User: The target is large ribosomal subunit protein uL6 from Lentisphaerota.

Target sequence: MSRMGKKPITLEAGVKLEISGQDVSVTGPKGTLKYQLPEGITLKQDAAVLHVLREREDDKELKMKHGLVRSLLNAMIVGTSKGFKQELELSGVGYRVQLAGQKLSLSLGFSNTIEYTVPDGVKVTVPDQTHITLESIDKQLVGQVAATIRRFRVPDAYHGKGVRYVGEQITLKEGKKVGA

Starting minibinder sequence: DFAEREINAVLLEAIRAVEQPDFSVEDAREFIRKWRELIRRYPGYFPDILRELIEQFEEFVRDRQ

The predicted pose of the binder on its target:
């Protein structure tokens, strides 16, 4: 594997490759993209790992073509998939979140700000002060991180205040005068 | 998706260009310029991939200079 080990591509979850000679079809949740490999470049798939191979190691033009093809395949894989994504929202007056690198700082109505460092395998963004977007090719990891963050303040049954998954339906209890 | 289409189009153009026997240092410089512009215009799309390609093409240019 030494010559074949140069920067392999890991397929994102939900992305499937079909390879027939020089014809490659990349299918993911967003669609299918097709590409015909140029001469001197081949692919070898080992489970979820894709190796882009070149016929001659010392040919500088083939080396450039190898890099270009590898880059195009990465773009096709990303383009047909975004990996697994979880979106969270904060509901409640004064609840907010800020991001610095991988570190989230959440104000959730407690006396202290909650600090949480998102694992390196999860891409985190905060598009505004009330939304968190988590993305990873690892479905279990993104789900675990999302669940951990939600557990910082699970939505209450009376006002729906807390951290929820975007689109999560919260059934509110009647009992006291719980207003909108 | 627009950014992905534009980036993919330049990658395909480059693949066809490097297959030509008259591919030159000037051609390589033009692709480097295009990729730098794409990184600037679309900073969240494939910056590490495009930077790696730029480095490979810069090596090609240096070897011919």
């Amino acid at each position: 594997m030494s010559r074949m080990g140069k920067k392999p591509i890991t397929l994102e979850a939900g992305v499937k490759l079909e390879i027939s000679g020089q014809d490659v079809s990349v299918t993911g949740p967003k669609g299918t993209l097709k590409y015909q490999l140029p001469e001197g470049i081949t692919l070898k798939q080992d489970a979820a790992v894709l190796h882009v191979l070149r016929e001659r190691e010392d040919d500088k033009e083939l080396k450039m073509k190898h890099g270009l093809v590898r880059s195009l395949l990465n773009a096709m894989i990303v383009g047909t998939s975004k990996g697994f994504k979880q979106e969270l929202e904060l509901s409640g007056v004064g609840y907010r979140v800020q991001l610095a690198g991988q570190k989230l700082s959440l104000s959730l109505g407690f006396s202290n700000t909650i600090e949480y460092t998102v694992p390196d395998g999860v891409k985190v963004t905060v598009p505004d002060q009330t939304h968190i977007t988590l993305e990873s090719i690892d479905k279990q990891l993104v789900g675990q991180v999302a669940a951990t963050i939600r557990r910082f303040r699970v939505p209450d049954a009376y006002h729906g205040k807390g951290v929820r998954y975007v689109g999560e339906q919260i059934t509110l209890k009647e009992g006291k005068k719980v207003g909108a | 998706d627009f950014a992905e289409r534009e980036i993919n189009a330049v990658l395909l153009e480059a693949i066809r260009a490097v297959e030509q026997p008259d591919f030159s240092v000037e051609d390589a410089r033009e692709f480097i310029r295009k990729w730098r512009e794409l990184i600037r215009r679309y900073p969240g799309y494939f910056p590490d991939i495009l930077r790696e390609l730029i480095e490979q093409f810069e090596e090609f240019v240096r070897d011919r200079q």

Advisor: Every structure and outcome here reflects a computed picture of the interface, and none is a laboratory measurement.

User: The first step is E52Y, in the binder's third helix. How does it fare?

Advisor: The starting binder has no reliable placement on the target, so E52 has no assignable partners. E52Y comes out behind in the prediction. Its placement is also uncertain, leaving no contacts to explain why. The start remains the working design.

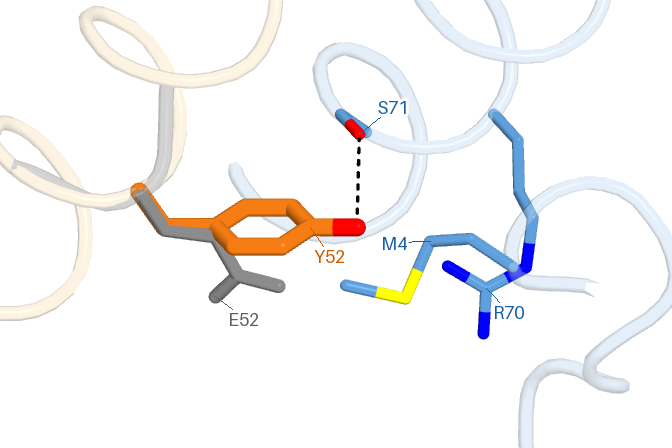
E52Y near target M4, R70 and S71, with the old binder overlaid on the new pose, the old side chain gray, the new one orange and target residues blue. These views use one predicted model apiece and draw its polar contacts as dashes; a bond that most other predictions lack is treated as absent in the text.

User: What about I15Y and V18W in helix 1, with F23I in a loop?

Advisor: Again the original partners are unknown, and the variant falls behind. Adding aromatic bulk to the helix while removing it from the loop yields no dependable pose, so nothing is kept.

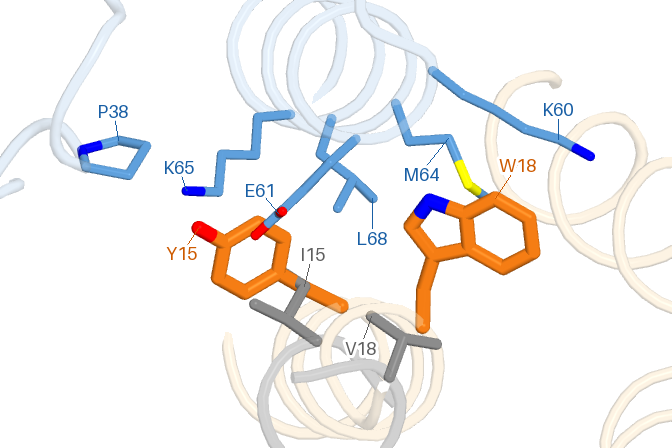
Overlay of I15Y and V18W, with target P38, M64, K65 and L68.

User: And I15E together with F57R and F60L in helix 3?

Advisor: The prediction puts this behind the start. Two hydrophobic side chains become charged, which might disturb the fold or a binding surface, but the pose is too uncertain to tell.

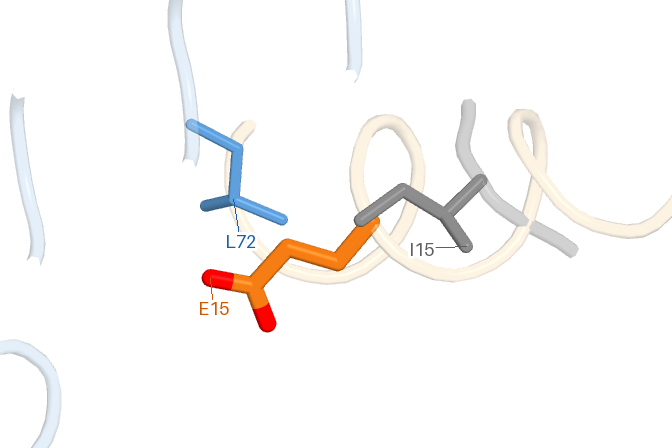
Overlay of I15E beside target L72.

User: Suppose V18W comes with E19Q, also in helix 1, and E52Q.

Advisor: That combination trails the start too. With an added tryptophan and two acids turned into amides, the binder still has no clear position, and no single substitution can be blamed.

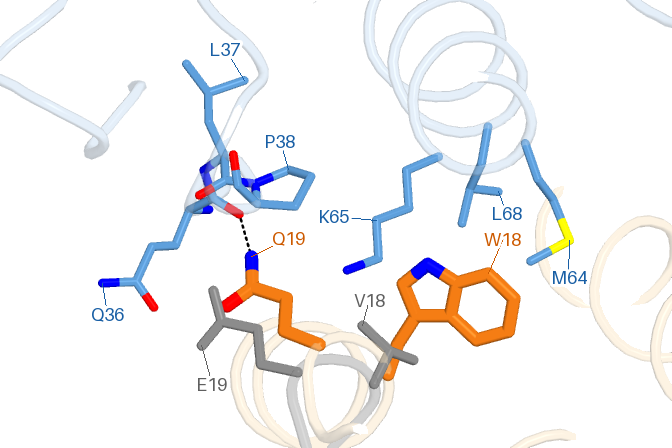
Overlay of E19Q and V18W near target P38, M64, K65 and L68.

User: What does E52W do alone?

Advisor: It comes out behind, so the working design is unchanged. Like tyrosine, tryptophan here leaves the placement unresolved, and contacts offer no explanation.

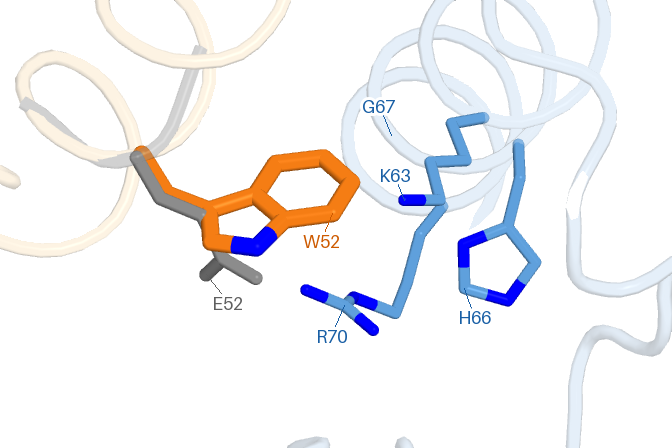
Overlay of E52W with target K63, H66, G67 and R70.

User: Next are I49M and L53I, both in helix 3 and without known partners so far.

Advisor: This pair comes out ahead in the prediction and becomes the working design. The binder now has a credible pose against a target helix: M49 meets target S71, and I53 rests on target G67, L68 and S71. Flexible methionine and a differently branched side chain may fit better around the small glycine and serine, though their contributions cannot be separated.

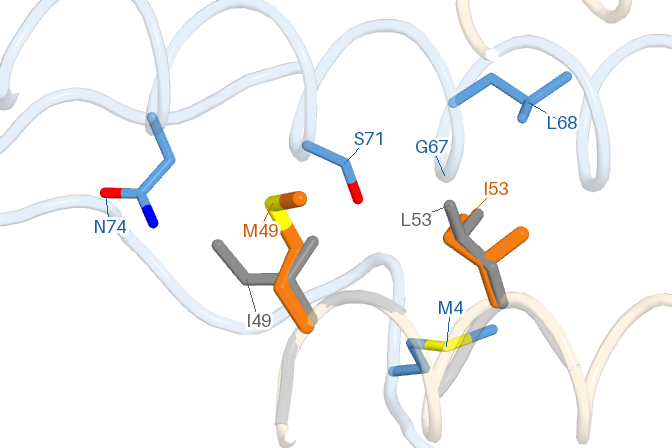
Overlay of L53I and I49M with target G67, L68, S71 and N74.

User: In that pose, binder F23 and Q56 touch target M64, Q56 hydrogen-bonds to the backbone of target K63, and binder D63 forms a salt bridge with target K60. What follows from F23L, plus Q56F and D63S in helix 3?

Advisor: The variant lands far behind and is dropped. Its pose is no longer reliable. Phenylalanine cannot make the side-chain hydrogen bond, serine lacks the charge, and leucine offers target M64 less surface. Any of these could contribute.

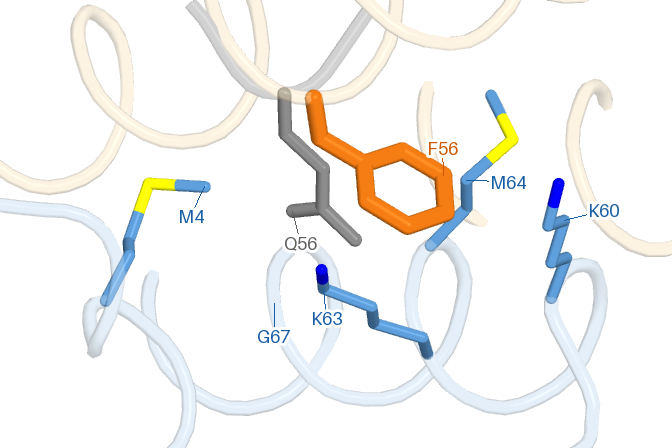
Q56F laid onto the earlier pose, near target K60, K63, M64 and G67.

User: In helix 1, L12 lies against target Y35 and L72, and V18 against target K65 and L68. How do L12V and V18M do?

Advisor: They finish behind, and the placement becomes doubtful. Valine may be too short at 12, or methionine too long at 18. The working design retains L12 and V18.

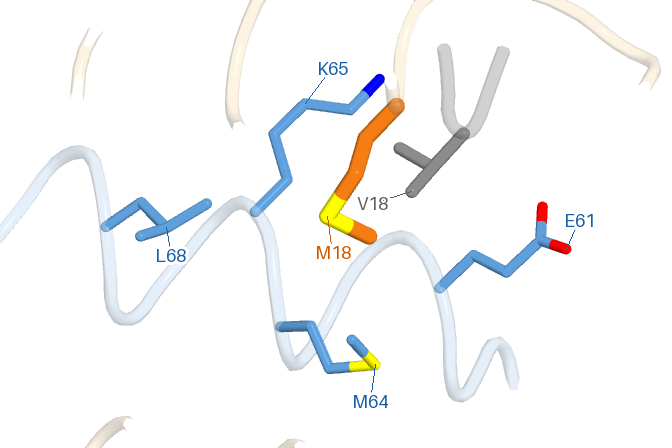
V18M with target E61, M64, K65 and L68.

User: Binder I15 sits among target K65, L68 and V69. What about I15M by itself?

Advisor: It comes out behind, with no trustworthy pose. Both residues are hydrophobic, so shape probably matters: compact, branched isoleucine may fill this spot better than a flexible chain. I15 stays.

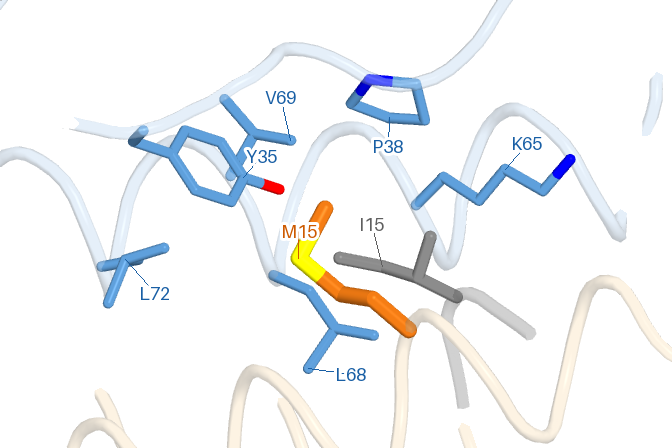
I15M among target Y35, P38, K65, L68, V69 and L72.

User: N8, in helix 1, touches only target L72. What happens with N8R?

Advisor: The prediction places it far ahead, and it joins the working design. R8 reaches target L33, A75 and M76 as well as L72, while binder E4 gains contact with target G79. The patch around R8 is nonpolar and no salt bridge appears, so arginine's long hydrocarbon stem probably matters more than its charge.

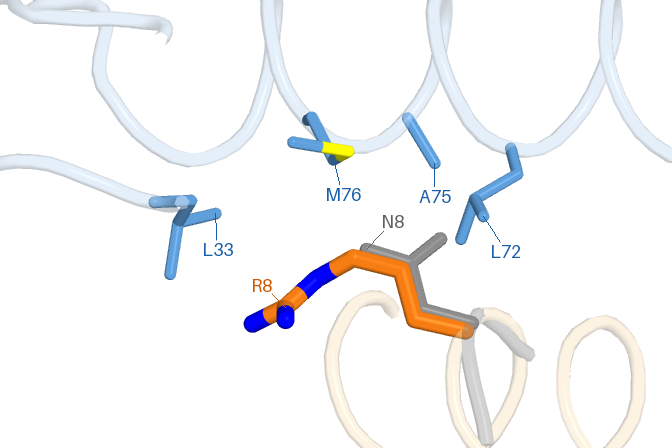
Overlay of N8R with target L33, L72, A75 and M76.

User: Binder F23 leans on target M64, while binder E52 only grazes target R70. How about F23H with E52Q?

Advisor: This step falls far behind, loses its defined pose and is discarded. The more polar histidine may cover target M64 poorly, and glutamine gives up any charge attraction to target R70. Either or both could be responsible.

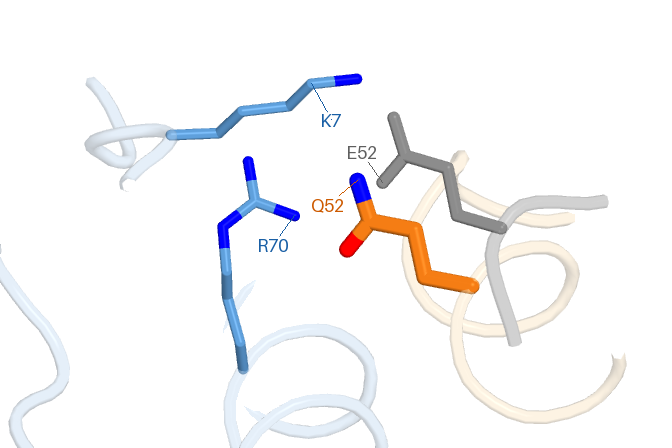
E52Q laid onto the earlier pose, with target K7 and R70.

User: Now E4I, R8M and Q56L. Beforehand, E4 in helix 1 touches target G79, R8 covers target L33, L72, A75 and M76, and Q56 just brushes target K63, M64 and G67.

Advisor: Together they come out ahead, and all three are carried forward. I4 contacts target A75, V78, G79 and I137, M8 keeps the arginine's partners, and L56 settles against target K63 and M64. Elsewhere, binder M49 gains target N74, and binder I53 regains target S71. Nonpolar side chains plausibly suit these largely hydrophobic surfaces, including the lysine's stem, but the credit belongs to the group.

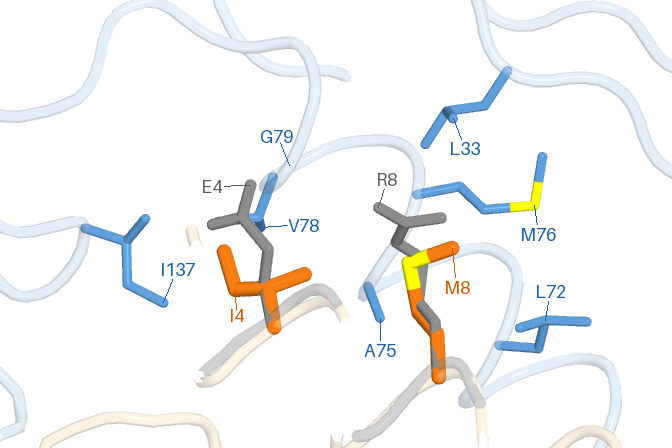
R8M and E4I with target L33, L72, A75, M76, V78, G79 and I137.

User: Binder I15 now contacts target L68, V69 and L72, and binder F60 contacts target M64. What do I15E and F60L give?

Advisor: A variant far behind the working design, so neither is kept. E15 touches target P38 and L68 but loses V69 and L72, whereas L60 still reaches target M64. A charge on a hydrophobic patch is the likelier cause, although F60L is not tested alone.

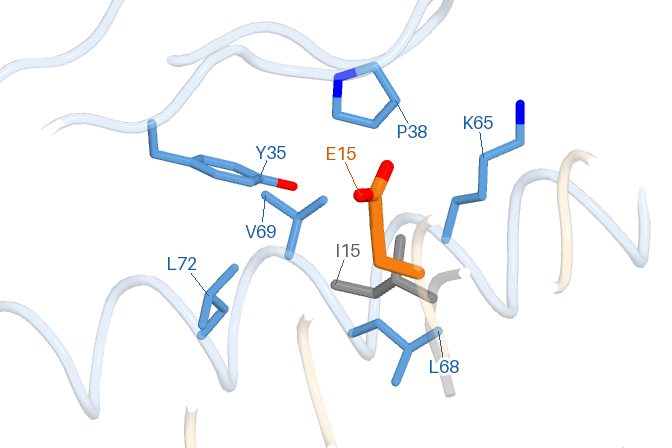
I15E with target P38, L68, V69 and L72.

User: Consider E19D with the loop substitutions Y42H and G44N. E19 lies against target K65 in a salt bridge, Y42 has no lasting partner, and G44 skims target I137, D138 and L141.

Advisor: The result is about level, and the working design stands. D19 preserves both the contact and the salt bridge with target K65, suggesting that a shorter acid suffices. Neither H42 nor N44 engages the target consistently.

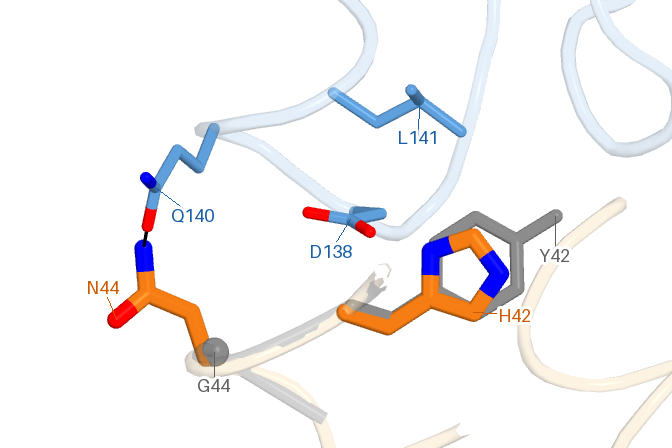
Overlay of G44N and Y42H near target D138, Q140 and L141.

User: What of W35F in helix 2, Y45I in a loop, and D63E? W35 meets target L68, Y45 touches target G121 and I137 and hydrogen-bonds to the G121 backbone, and D63 pairs with target K60.

Advisor: They come out roughly even with the working design and are not adopted. F35 hardly reaches target L68, and I45 has no stable contact. E63 keeps the salt bridge and also rests against target K60, while binder V18 picks up target M64. The gains may offset the losses, or the lost contacts may matter little.

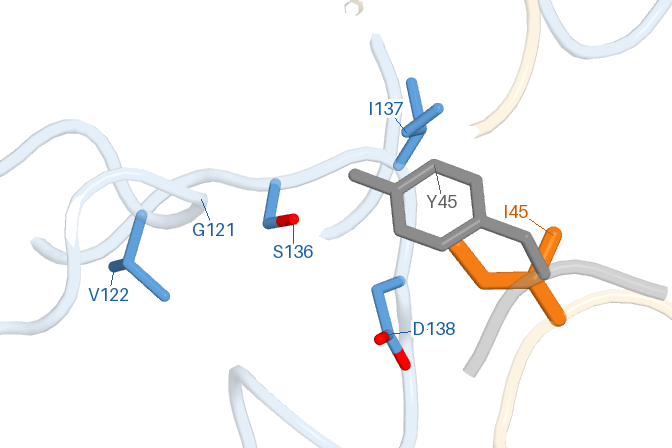
Y45I with target G121, V122, S136, I137 and D138.

User: And M8N with Y45P? M8 spans target L33, L72, A75 and M76, and Y45 still engages target G121 and I137.

Advisor: That pair slips behind and is set aside. N8 reaches only target L72, and P45 touches target D138 in place of the tyrosine's partners. Binder F46 loses target A75 and V78, and binder I53 loses target S71. The result fits the earlier sign that position 8 needs length, though proline may also reshape the loop.

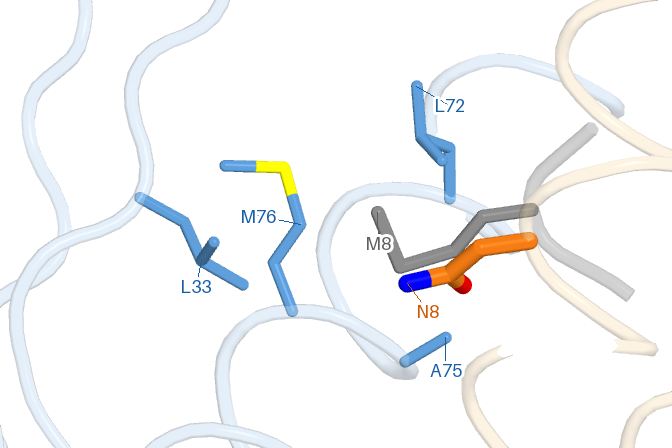
M8N with target L33, L72, A75 and M76.

User: Binder M49 lies across target S71 and N74. How does M49T compare?

Advisor: It comes out behind in the prediction, so M49 stays. T49 retains target S71 but not N74, and binder F46 loses target I137. Threonine is probably too short to span the site, and its branching near the backbone is also less favorable in a helix.

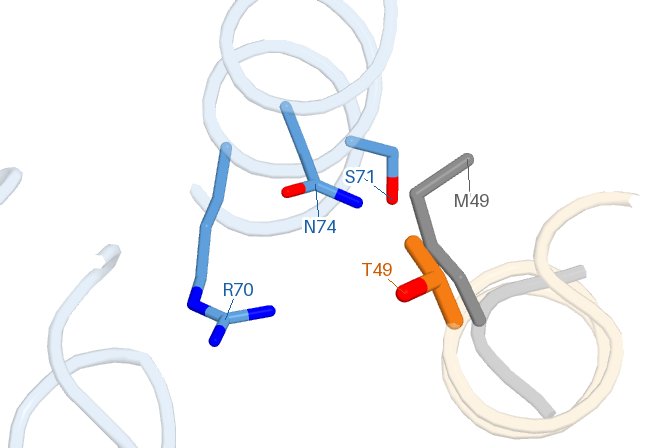
M49T beside target R70, S71 and N74.

User: What about I4M, M49S and L56Q? I4 contacts target A75, V78, G79 and I137, M49 contacts target S71 and N74, and L56 contacts target K63 and M64.

Advisor: The trio ends up behind and is not kept. M4 loses target I137, S49 only grazes target R70, S71 and N74, and Q56 makes faint contact with target K63, M64 and G67. Binder P47 gains target I137, but binder F46 loses target A75, V78 and I137. Looser packing at several sites is the likely reason.

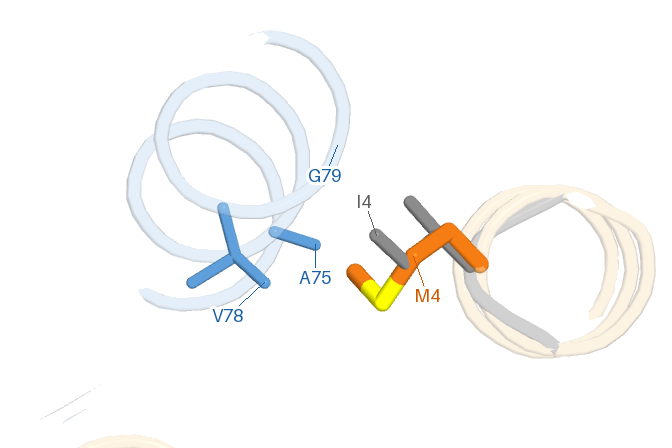
Overlay of I4M with target A75, V78 and G79.

User: Which design is best overall?

Advisor: The working design carrying E4I, N8M, I49M, L53I and Q56L. It comes out far ahead of the start, with a confidently predicted interface.

Its sequence is: DFAIREIMAVLLEAIRAVEQPDFSVEDAREFIRKWRELIRRYPGYFPDMLREIIELFEEFVRDRQ

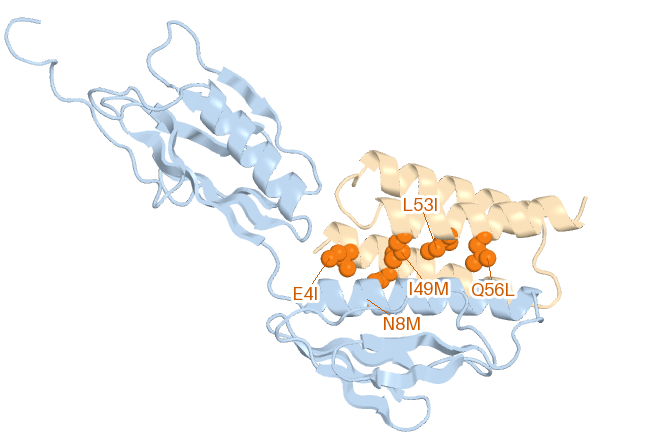
The whole final complex, with the target pale blue, the binder pale orange and side chains that differ from the start as orange spheres.

User: What does this target want from a binder?

Advisor: The predictions favor hydrophobic coverage of the target's helical surface from M64 to G79. On binder helix 1, that means isoleucine at 4, a long side chain such as methionine or arginine at 8, and isoleucine at 15. Binder L11, L12, A14 and V18 fill in around target L68 and L72, and loop residue F46 covers target A75, V78 and I137.

On helix 3, they favor methionine at 49 reaching target S71 and N74, with I53 and L56 nearby, although those two, like I4, come out ahead only in combinations. Binder F23, F57 and F60 gather around target M64. Acids complement the target's basic residues: binder E19, E52, E59 and D63 pair with target K65, R70, K63 and K60, respectively. Either acid appears tolerated at binder positions 19 and 63.

The predictions disfavor short polar residues at binder positions 8 and 49, and even methionine at 15. Combinations that put a charge at 15, enlarge V18 or replace F23 also fall behind, so those are best avoided, though their individual effects remain uncertain.